# Tuning a minibinder against RNA pyrophosphohydrolase

The starting design was an 87-residue helical minibinder modelled against an RNA pyrophosphohydrolase from Burkholderiales. Every structure and every change in binding described here was computed, and none was measured.

Target sequence: MDMMKTTSCGVLVLDPAGELLLCHATGSRYWDIPKGGVAGSEAGPQAAVREAREECGLRLEANELLDLGRFDYLRHKELLLYAVLMERFDTRQCVCVSTYVDRQGRVRPEMDAFRWAPFDDLQARCAPSLSSVLTGHLSLSSLLDDLLRAGKPKPAVFAFDATGKA

Starting binder: PAPEKTQEELVQSAYEMLEIALHEYLSPAEADAYLDQVDALDSLAAQMRALLEIARELMERNPENREEIRILYDYLEWVYERYFAGQ

Here is the predicted structure of the unmutated complex.
């Protein structure tokens, strides 16, 4: 078989205290970062921005992301990762508007919970393939130092009210 | 509405889900051996059948984690029946 190698584009949202925003994939035992494949003809930063909006409701700008490069992730998948330093926000403001249809035909969100996780918790929270990238191939403490030197944390802007907060 | 996923996208998603599970419960060498079996097959339907059968075997080998693995198996079975059964 010749499975093509694909790319998912994701964003690491860090707070100044050394925690990372995680999203819980519905039905999984593991927590993830906002990430997904490229749609249409978009470039990597645009895909990462769109995934952050769709999966956690954050409005980010592509030109505010730090490009971390490409990482081997799964046998047939690479990650293209970006980072942003944000002021800590209440994760109850996050909303996933991306959905799938479960085996009973019900529409379910792809992400059903959100949290901040200290960098040293990532190995316990994330699948081994993801934690290998985040803690084995990156230094998140060094990344945080770089982001803090580059500028102030950005305040969060959310793309959706609770919607229809009806 | 979201576009319907292709069979290739469904196999790829299923493959990635199983790859994560295999590395959770098996050594890297054992997990890679299962993934090699799937990679060697020459059609999407054959690959999807193999992913489903490997998930079943993983569940049988791990009775203490059976219910957790069964969630994955049931999803793969649903995908197979809906999109691949009959060819």
């Amino acid at each position: 078989m010749d499975m093509m190698k694909t790319t998912s584009c994701g964003v690491l949202v860090l707070d100044p205290a050394g925690e990372l925003l995680l999203c819980h994939a519905t039905g999984s035992r593991y927590w993830d970062i906002p990430k997904g494949g490229v749609a249409g003809s978009e470039a990597g930063p645009q895909a990462a921005v769109r995934e952050a909006r769709e999966e956690c409701g954050l409005r980010l700008e592509a030109n505010e992301l730090l490009d971390l490069g490409r990482f081997d992730y799964l046998r047939h998948k690479e990650l293209l990762l970006y980072a942003v330093l944000m002021e800590r926000f209440d994760t109850r403001q996050c909303v996933c508007v991306s959905t799938y249809v479960d085996r009973q035909g019900r529409v379910r969100p792809e992400m059903d919970a959100f949290r901040w996780a200290p960098f040293d918790d990532l190995q316990a929270r994330c699948a081994p393939s993801l934690s290998s990238v985040l803690t084995g191939h990156l230094s998140l403490s060094s990344l945080l130092d770089d982001l803090l030197r580059a500028g102030k944390p950005k305040p969060a802007v959310f793309a959706f009210d609770a919607t229809g907060k009806a | 509405p979201a576009p319907e996923k292709t069979q290739e996208e469904l196999v790829q998603s299923a493959y990635e889900m199983l790859e994560i599970a295999l590395h959770e419960y098996l050594s890297p060498a054992e997990a890679d051996a299962y993934l090699d079996q799937v990679d060697a097959l020459d059609s999407l339907a054959a690959q999807m059948r193999a992913l489903l059968e490997i998930a079943r075997e993983l569940m049988e080998r791990n009775p203490e984690n059976r219910e957790e693995i069964r969630i994955l198996y049931d999803y793969l079975e649903w995908v197979y029946e809906r999109y691949f059964a009959g060819q």

The binder met the target through helices 1, 2 and 4. On helix 1, Q12 and Y15 lay against the target's N-terminal stretch, E16 formed a salt bridge with target K77, and E19 hydrogen-bonded to the backbone of target R75. Further along, I20 rested on target Y30, while E24 engaged both that tyrosine and its neighbor R29.

Helix 2 surrounded the target's R75 with D32, L35, D36 and D39. On helix 4, E68 paired with target R29, and D74 and W78 met target R103. Each candidate was built from the running best, initially this design, and compared with it.

## Y25N and D39N

The predicted change in binding for Y25N with D39N was a large decrease. No reliable pose emerged, so only the old contacts offered clues. Y25, on helix 1, had just grazed target R29. D39, on helix 2, had formed a salt bridge with target R75, a hydrogen bond to H76 and a backbone hydrogen bond with M1.

Asparagine keeps roughly the shape of aspartate but loses the charge, which may have weakened the hold on R75. Removing the tyrosine ring could also have disturbed the binder's own packing. Neither mutation was kept.

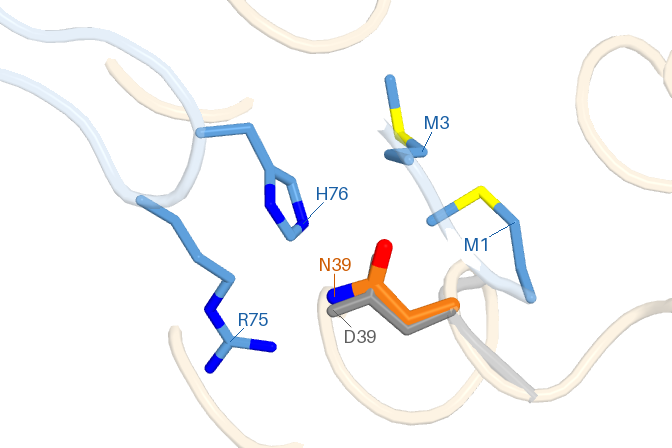
D39N beside target M1, M3, R75 and H76, with the old side chain in gray, the new one in orange and target residues in blue. Dashes in these pictures mark polar contacts in a single prediction; the text counts only contacts that most of the models share.

## Y15H and W78V

For the binder carrying Y15H and W78V, association was predicted to be favored over the running best. On helix 1, Y15 had leaned on target M3 and H76, whereas H15 touched and hydrogen-bonded to K77. On helix 4, W78 had contacted only R103, but the smaller valine nestled against target Y100, D102 and R103.

The binder also shifted, bringing P3 onto target E54 and V97, and K5 onto E110, while E16 lost its salt bridge to K77. Trimming the bulky rings may have let it settle more closely, although neither mutation could be credited alone. Both were carried forward.

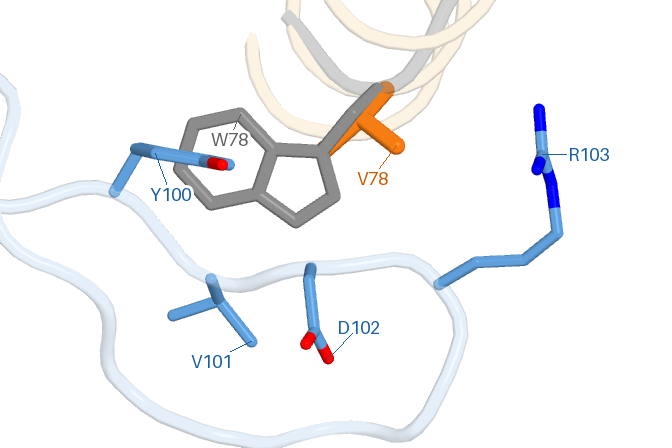
W78V with target Y100, V101, D102 and R103.

## K5N and D74W

The expected effect of K5N and D74W on affinity was strongly detrimental. The candidate had no dependable placement on the target. In the running best, K5 in the N-terminal loop had touched target E110, and D74 on helix 4 had formed a salt bridge with target R103.

Each mutation removed a charge that complemented its partner, and tryptophan added considerable bulk as well. Either could have caused the drop, and both were discarded.

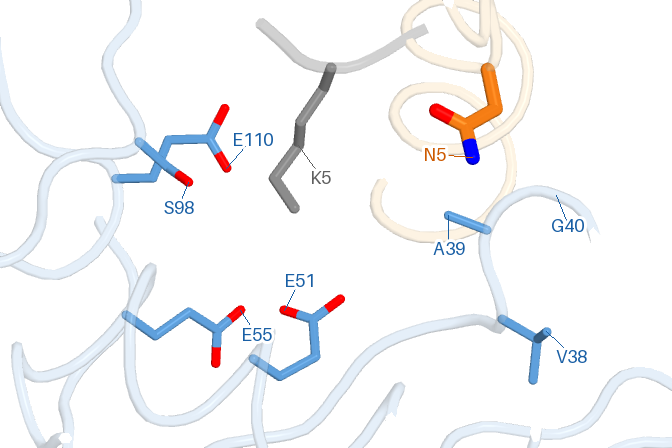
K5N with nearby target residues, including E51, E55, S98 and E110.

## Y75M and R82E

The Y75M and R82E variant was predicted to bind less tightly than the running best. Both positions are on helix 4. Y75 had rested against target Y100, but methionine only brushed it and T26. R82 had lain on target V101, and glutamate found no lasting partner.

The binder's N-terminal contacts with target E54, V97 and E110 also disappeared, although the E16 salt bridge to K77 returned. A flexible methionine may have been a poor substitute for a flat ring, but the charge reversal at 82 could equally have mattered. The running best stayed as it was.

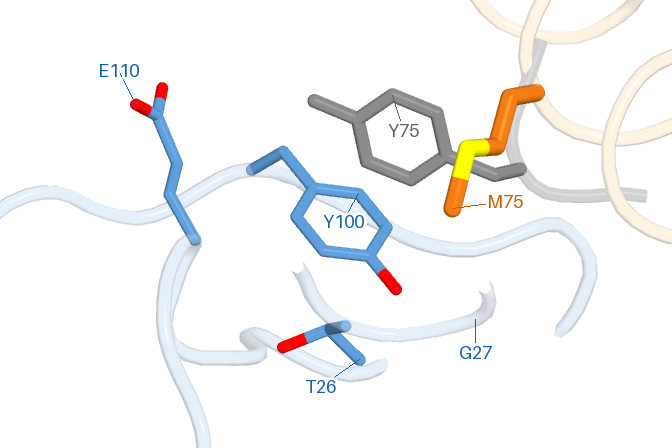
Y75M with target T26, G27, Y100 and E110.

## E16D and I71P

Compared with the running best, E16D with I71P was predicted to enhance affinity. In the shifted pose, E16 on helix 1 had reached target Y73 and K35, but this placed it near the target's negatively charged D32. The shorter aspartate instead lay against target L74 and K77, forming a salt bridge with the lysine. Another like-charge approach, between binder E9 and target E51, also vanished, while H15 and E19 lost their bonds to K77.

On helix 4, proline touched target G27 as isoleucine had, and the neighboring L72 gained a backbone hydrogen bond with that glycine. Binder Y83 gained a hydrogen bond to the backbone of target V101. Reduced repulsion and a closer backbone fit were both plausible explanations, and the pair was carried forward.

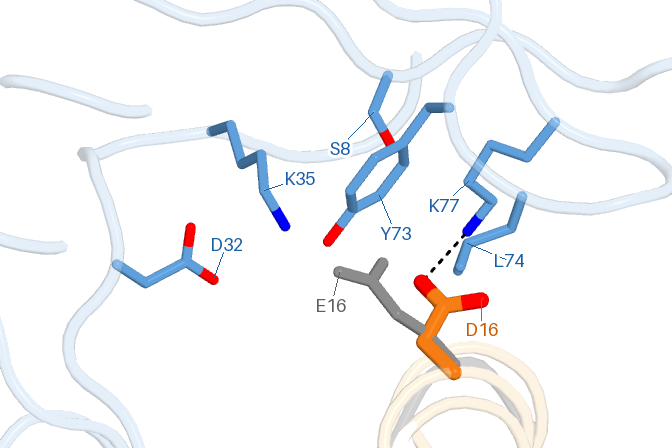
E16D with target D32, K35, Y73, L74 and K77.

## A2V and E19M

Computed binding decreased with A2V and E19M. Near the binder's N-terminus, A2 had touched target V97, and valine moved to T99. On helix 1, M19 kept the contact with target L74 and lay along R75, but lost the hydrogen bond that glutamate had made to the R75 backbone.

Methionine is a poor hydrogen-bond acceptor, so the extra nonpolar contact may not have repaid that loss. A2V could also have contributed, and neither was retained.

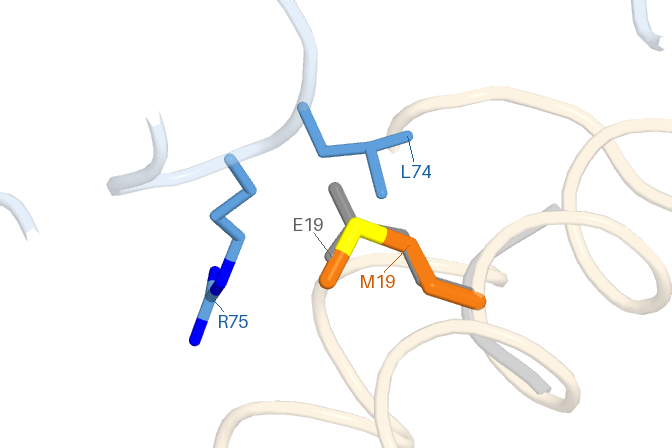
E19M with target L74 and R75.

## E24F

With E24F, predicted association was on par with the running best. This helix 1 glutamate had formed a salt bridge with target R29 and a hydrogen bond to Y30. Phenylalanine gave up both and spread its ring over R29, Y30, A127 and P128.

The pose shifted too, with binder I20 gaining target L74 and binder M17 leaving target G27 and S28. New packing apparently offset the lost interactions without exceeding them, so E24 stayed.

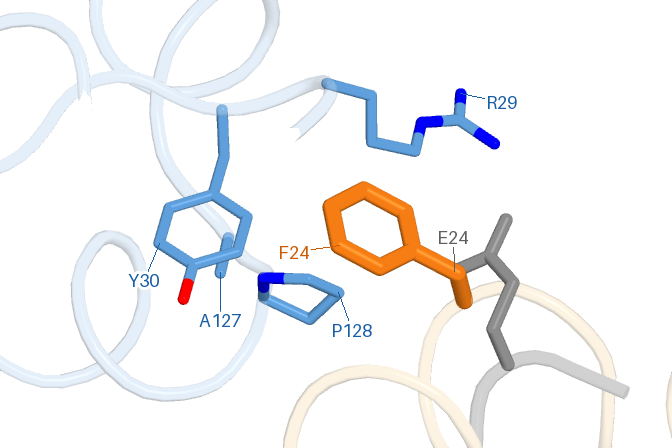
E24F with target R29, Y30, A127 and P128.

## L35I and R82M

No real effect on affinity was expected from L35I and R82M. On helix 2, L35 had rested against target R75, and the beta-branched isoleucine did not maintain that contact. Binder D39 also lost its salt bridge to R75, while binder D32 engaged the arginine more closely.

On helix 4, M82 kept target V101 and added D102. These small gains and losses may simply have cancelled, and the candidate was not adopted.

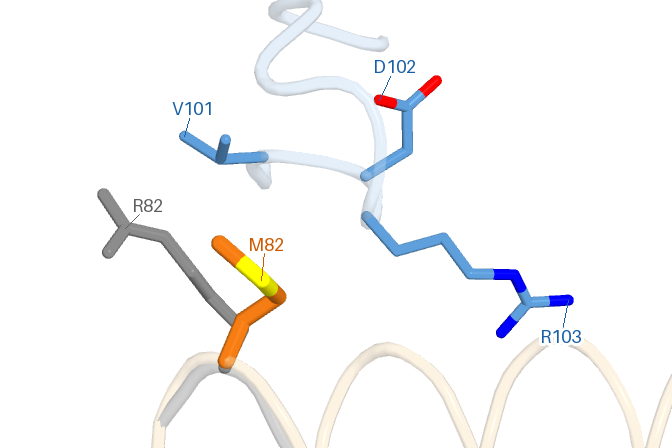
R82M with target V101, D102 and R103.

## R82H

The R82H variant was predicted to bind about as tightly as the running best. Histidine sat on target V101 just as arginine had. Since valine has no charge to pair with, this contact probably did not need arginine's. R82 was retained.

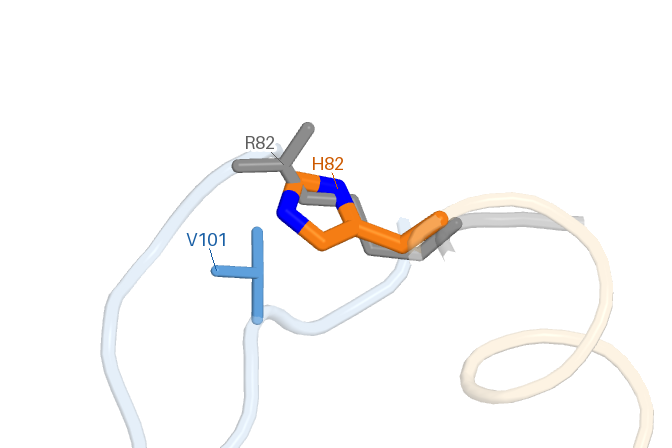
R82H with target V101.

## R82Y

R82Y was likewise predicted to preserve affinity. Tyrosine also rested on target V101, and its larger ring found no additional partner. This suggested a tolerant position at the edge of the interface, and the running best was unchanged.

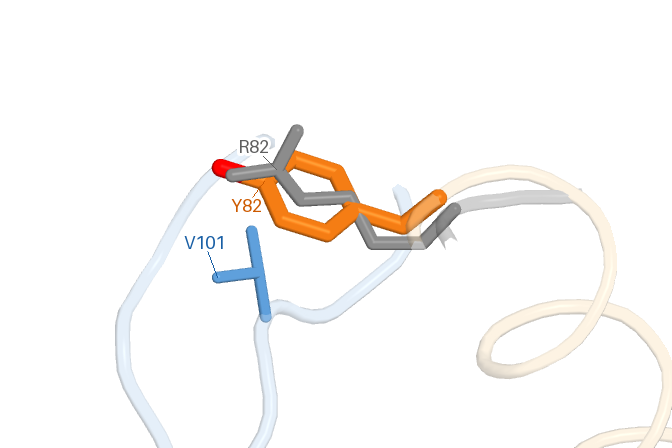
R82Y with target V101.

## E24D

The predicted change in binding for E24D was an increase. Aspartate preserved the salt bridge with target R29 and the hydrogen bond to Y30, and it now packed against Y30 as well.

Being one methylene shorter, it may have held the same charge in a snugger arrangement with less flexibility to give up. Phenylalanine had traded polar bonds for packing, whereas aspartate had both. This gain belonged to a single mutation, which was carried forward.

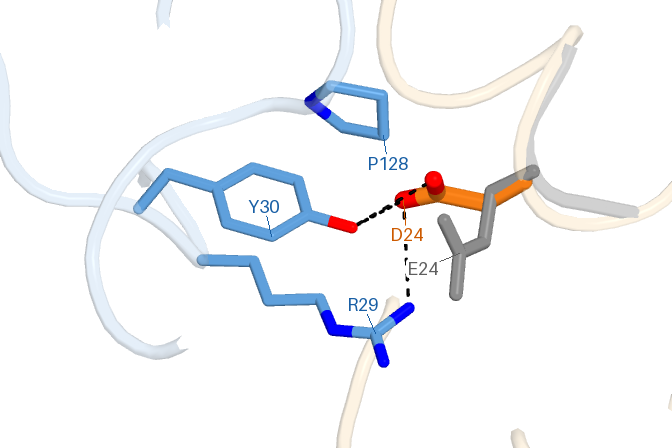
E24D with target R29, Y30 and P128.

## A50Q

For the binder carrying A50Q, modelled association matched the running best. Position 50 is on helix 3, and neither alanine nor glutamine made a persistent contact with the target. The added amide had no evident partner there, and it was not kept.

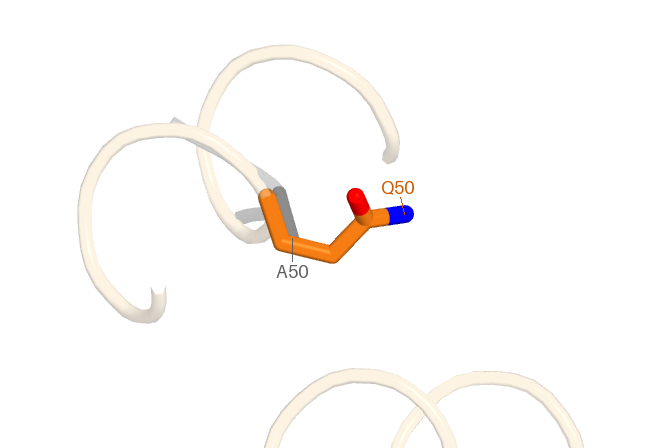
A50Q, with no target residue near enough to be drawn.

## D36E and D74S

Together, D36E and D74S had a severely detrimental predicted effect on affinity. The candidate could not be placed reliably. D36, on helix 2, had formed a salt bridge with target R75, while D74 by this stage only skimmed target R103.

Glutamate keeps the charge, but its extra length may have spoiled the fit around R75. Alternatively, D74 may have mattered more than its faint contact suggested, since the other candidate that replaced it also fared very badly. The two could not be separated, and both were dropped.

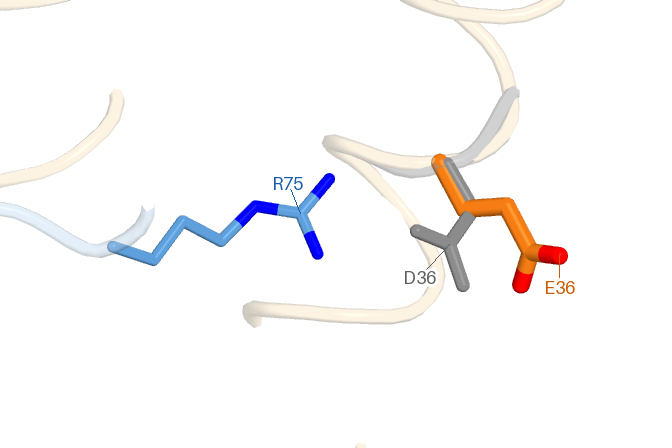
D36E with target R75.

## R82K

The R82K variant was expected to bind about as well as the running best. Lysine kept the positive charge but did not stay on target V101. Elsewhere, binder K5 gained a salt bridge with target E110, while A2 and M17 lost their contacts. This again suggested that little depended on the V101 contact, and arginine remained.

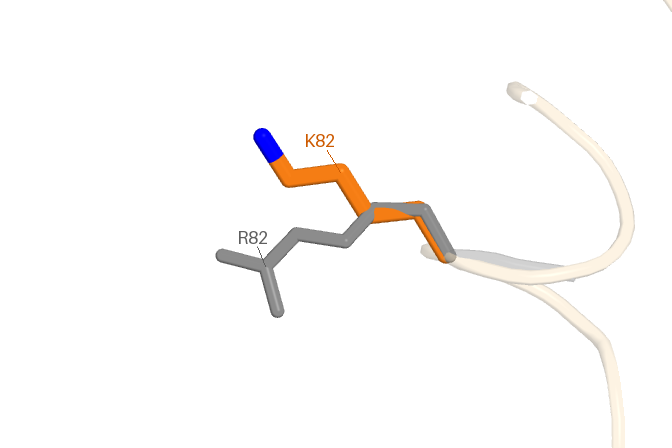
R82K, with no target residue lying close enough to show.

## Y83V

Compared with the running best, Y83V was predicted to leave affinity essentially unchanged. Y83, late in helix 4, had touched target Y100 and hydrogen-bonded to the backbone of V101. Valine did neither, but binder R82 picked up a hydrogen bond to the backbone of target D102, which may have compensated. Y83 was kept.

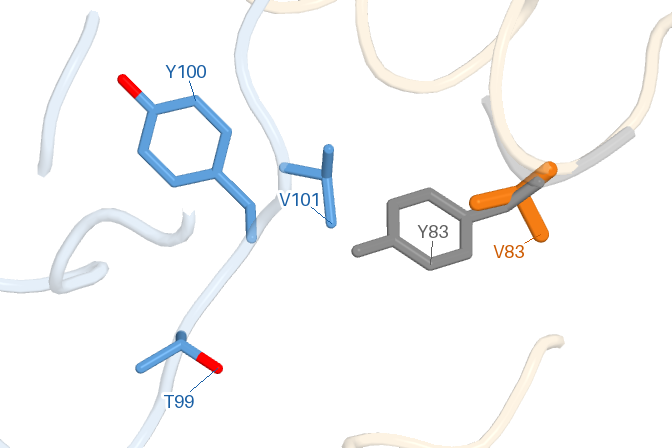
Y83V with target T99, Y100 and V101.

## The final design

The overall best was the candidate that added E24D, and it carried Y15H, E16D, E24D, I71P and W78V. Its predicted binding was far better than that of the starting design, and its interface was modelled with confidence.

Final binder: PAPEKTQEELVQSAHDMLEIALHDYLSPAEADAYLDQVDALDSLAAQMRALLEIARELMERNPENREEIRPLYDYLEVVYERYFAGQ

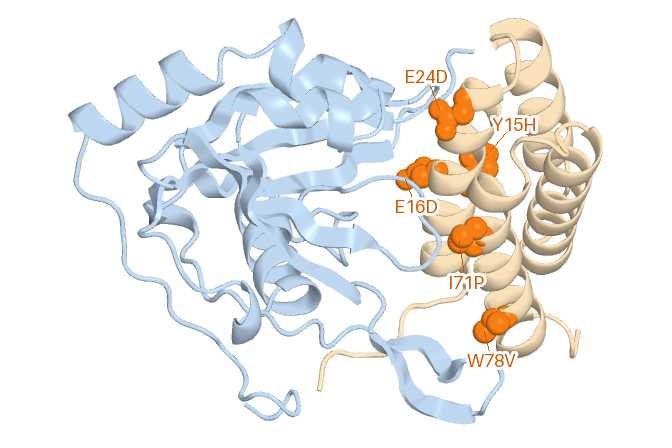
The final complex, with the target in pale blue, the binder in pale orange and side chains that differ from the start as orange spheres.

## What this target wants from a binder

The predictions favored acidic side chains facing the target's exposed basic residues. Binder D32, D36 and D39 gathered around R75, D16 paired with K77, D24 and E68 met R29, and E77 met R103. Length mattered as well as charge: aspartate beat glutamate at 24 on its own, and at 16 as part of a pair.

Between those charges, the models favored a close fit. Binder M17, P71 and the backbone of L72 met the target's G27 loop, I20 rested on Y30, and E19 accepted a hydrogen bond from the R75 backbone. An aromatic Y75 and a compact V78 covered target Y100. Positions 50 and 83 tolerated the replacements tried, and 82 accepted histidine, tyrosine or lysine without benefit.

The predictions argued against placing acids near the target's own acids, and for caution in replacing binder E19, D36, D39, D74 or Y75. Each of those replacements came with a second mutation, so these warnings were less certain than the preference for aspartate at 24.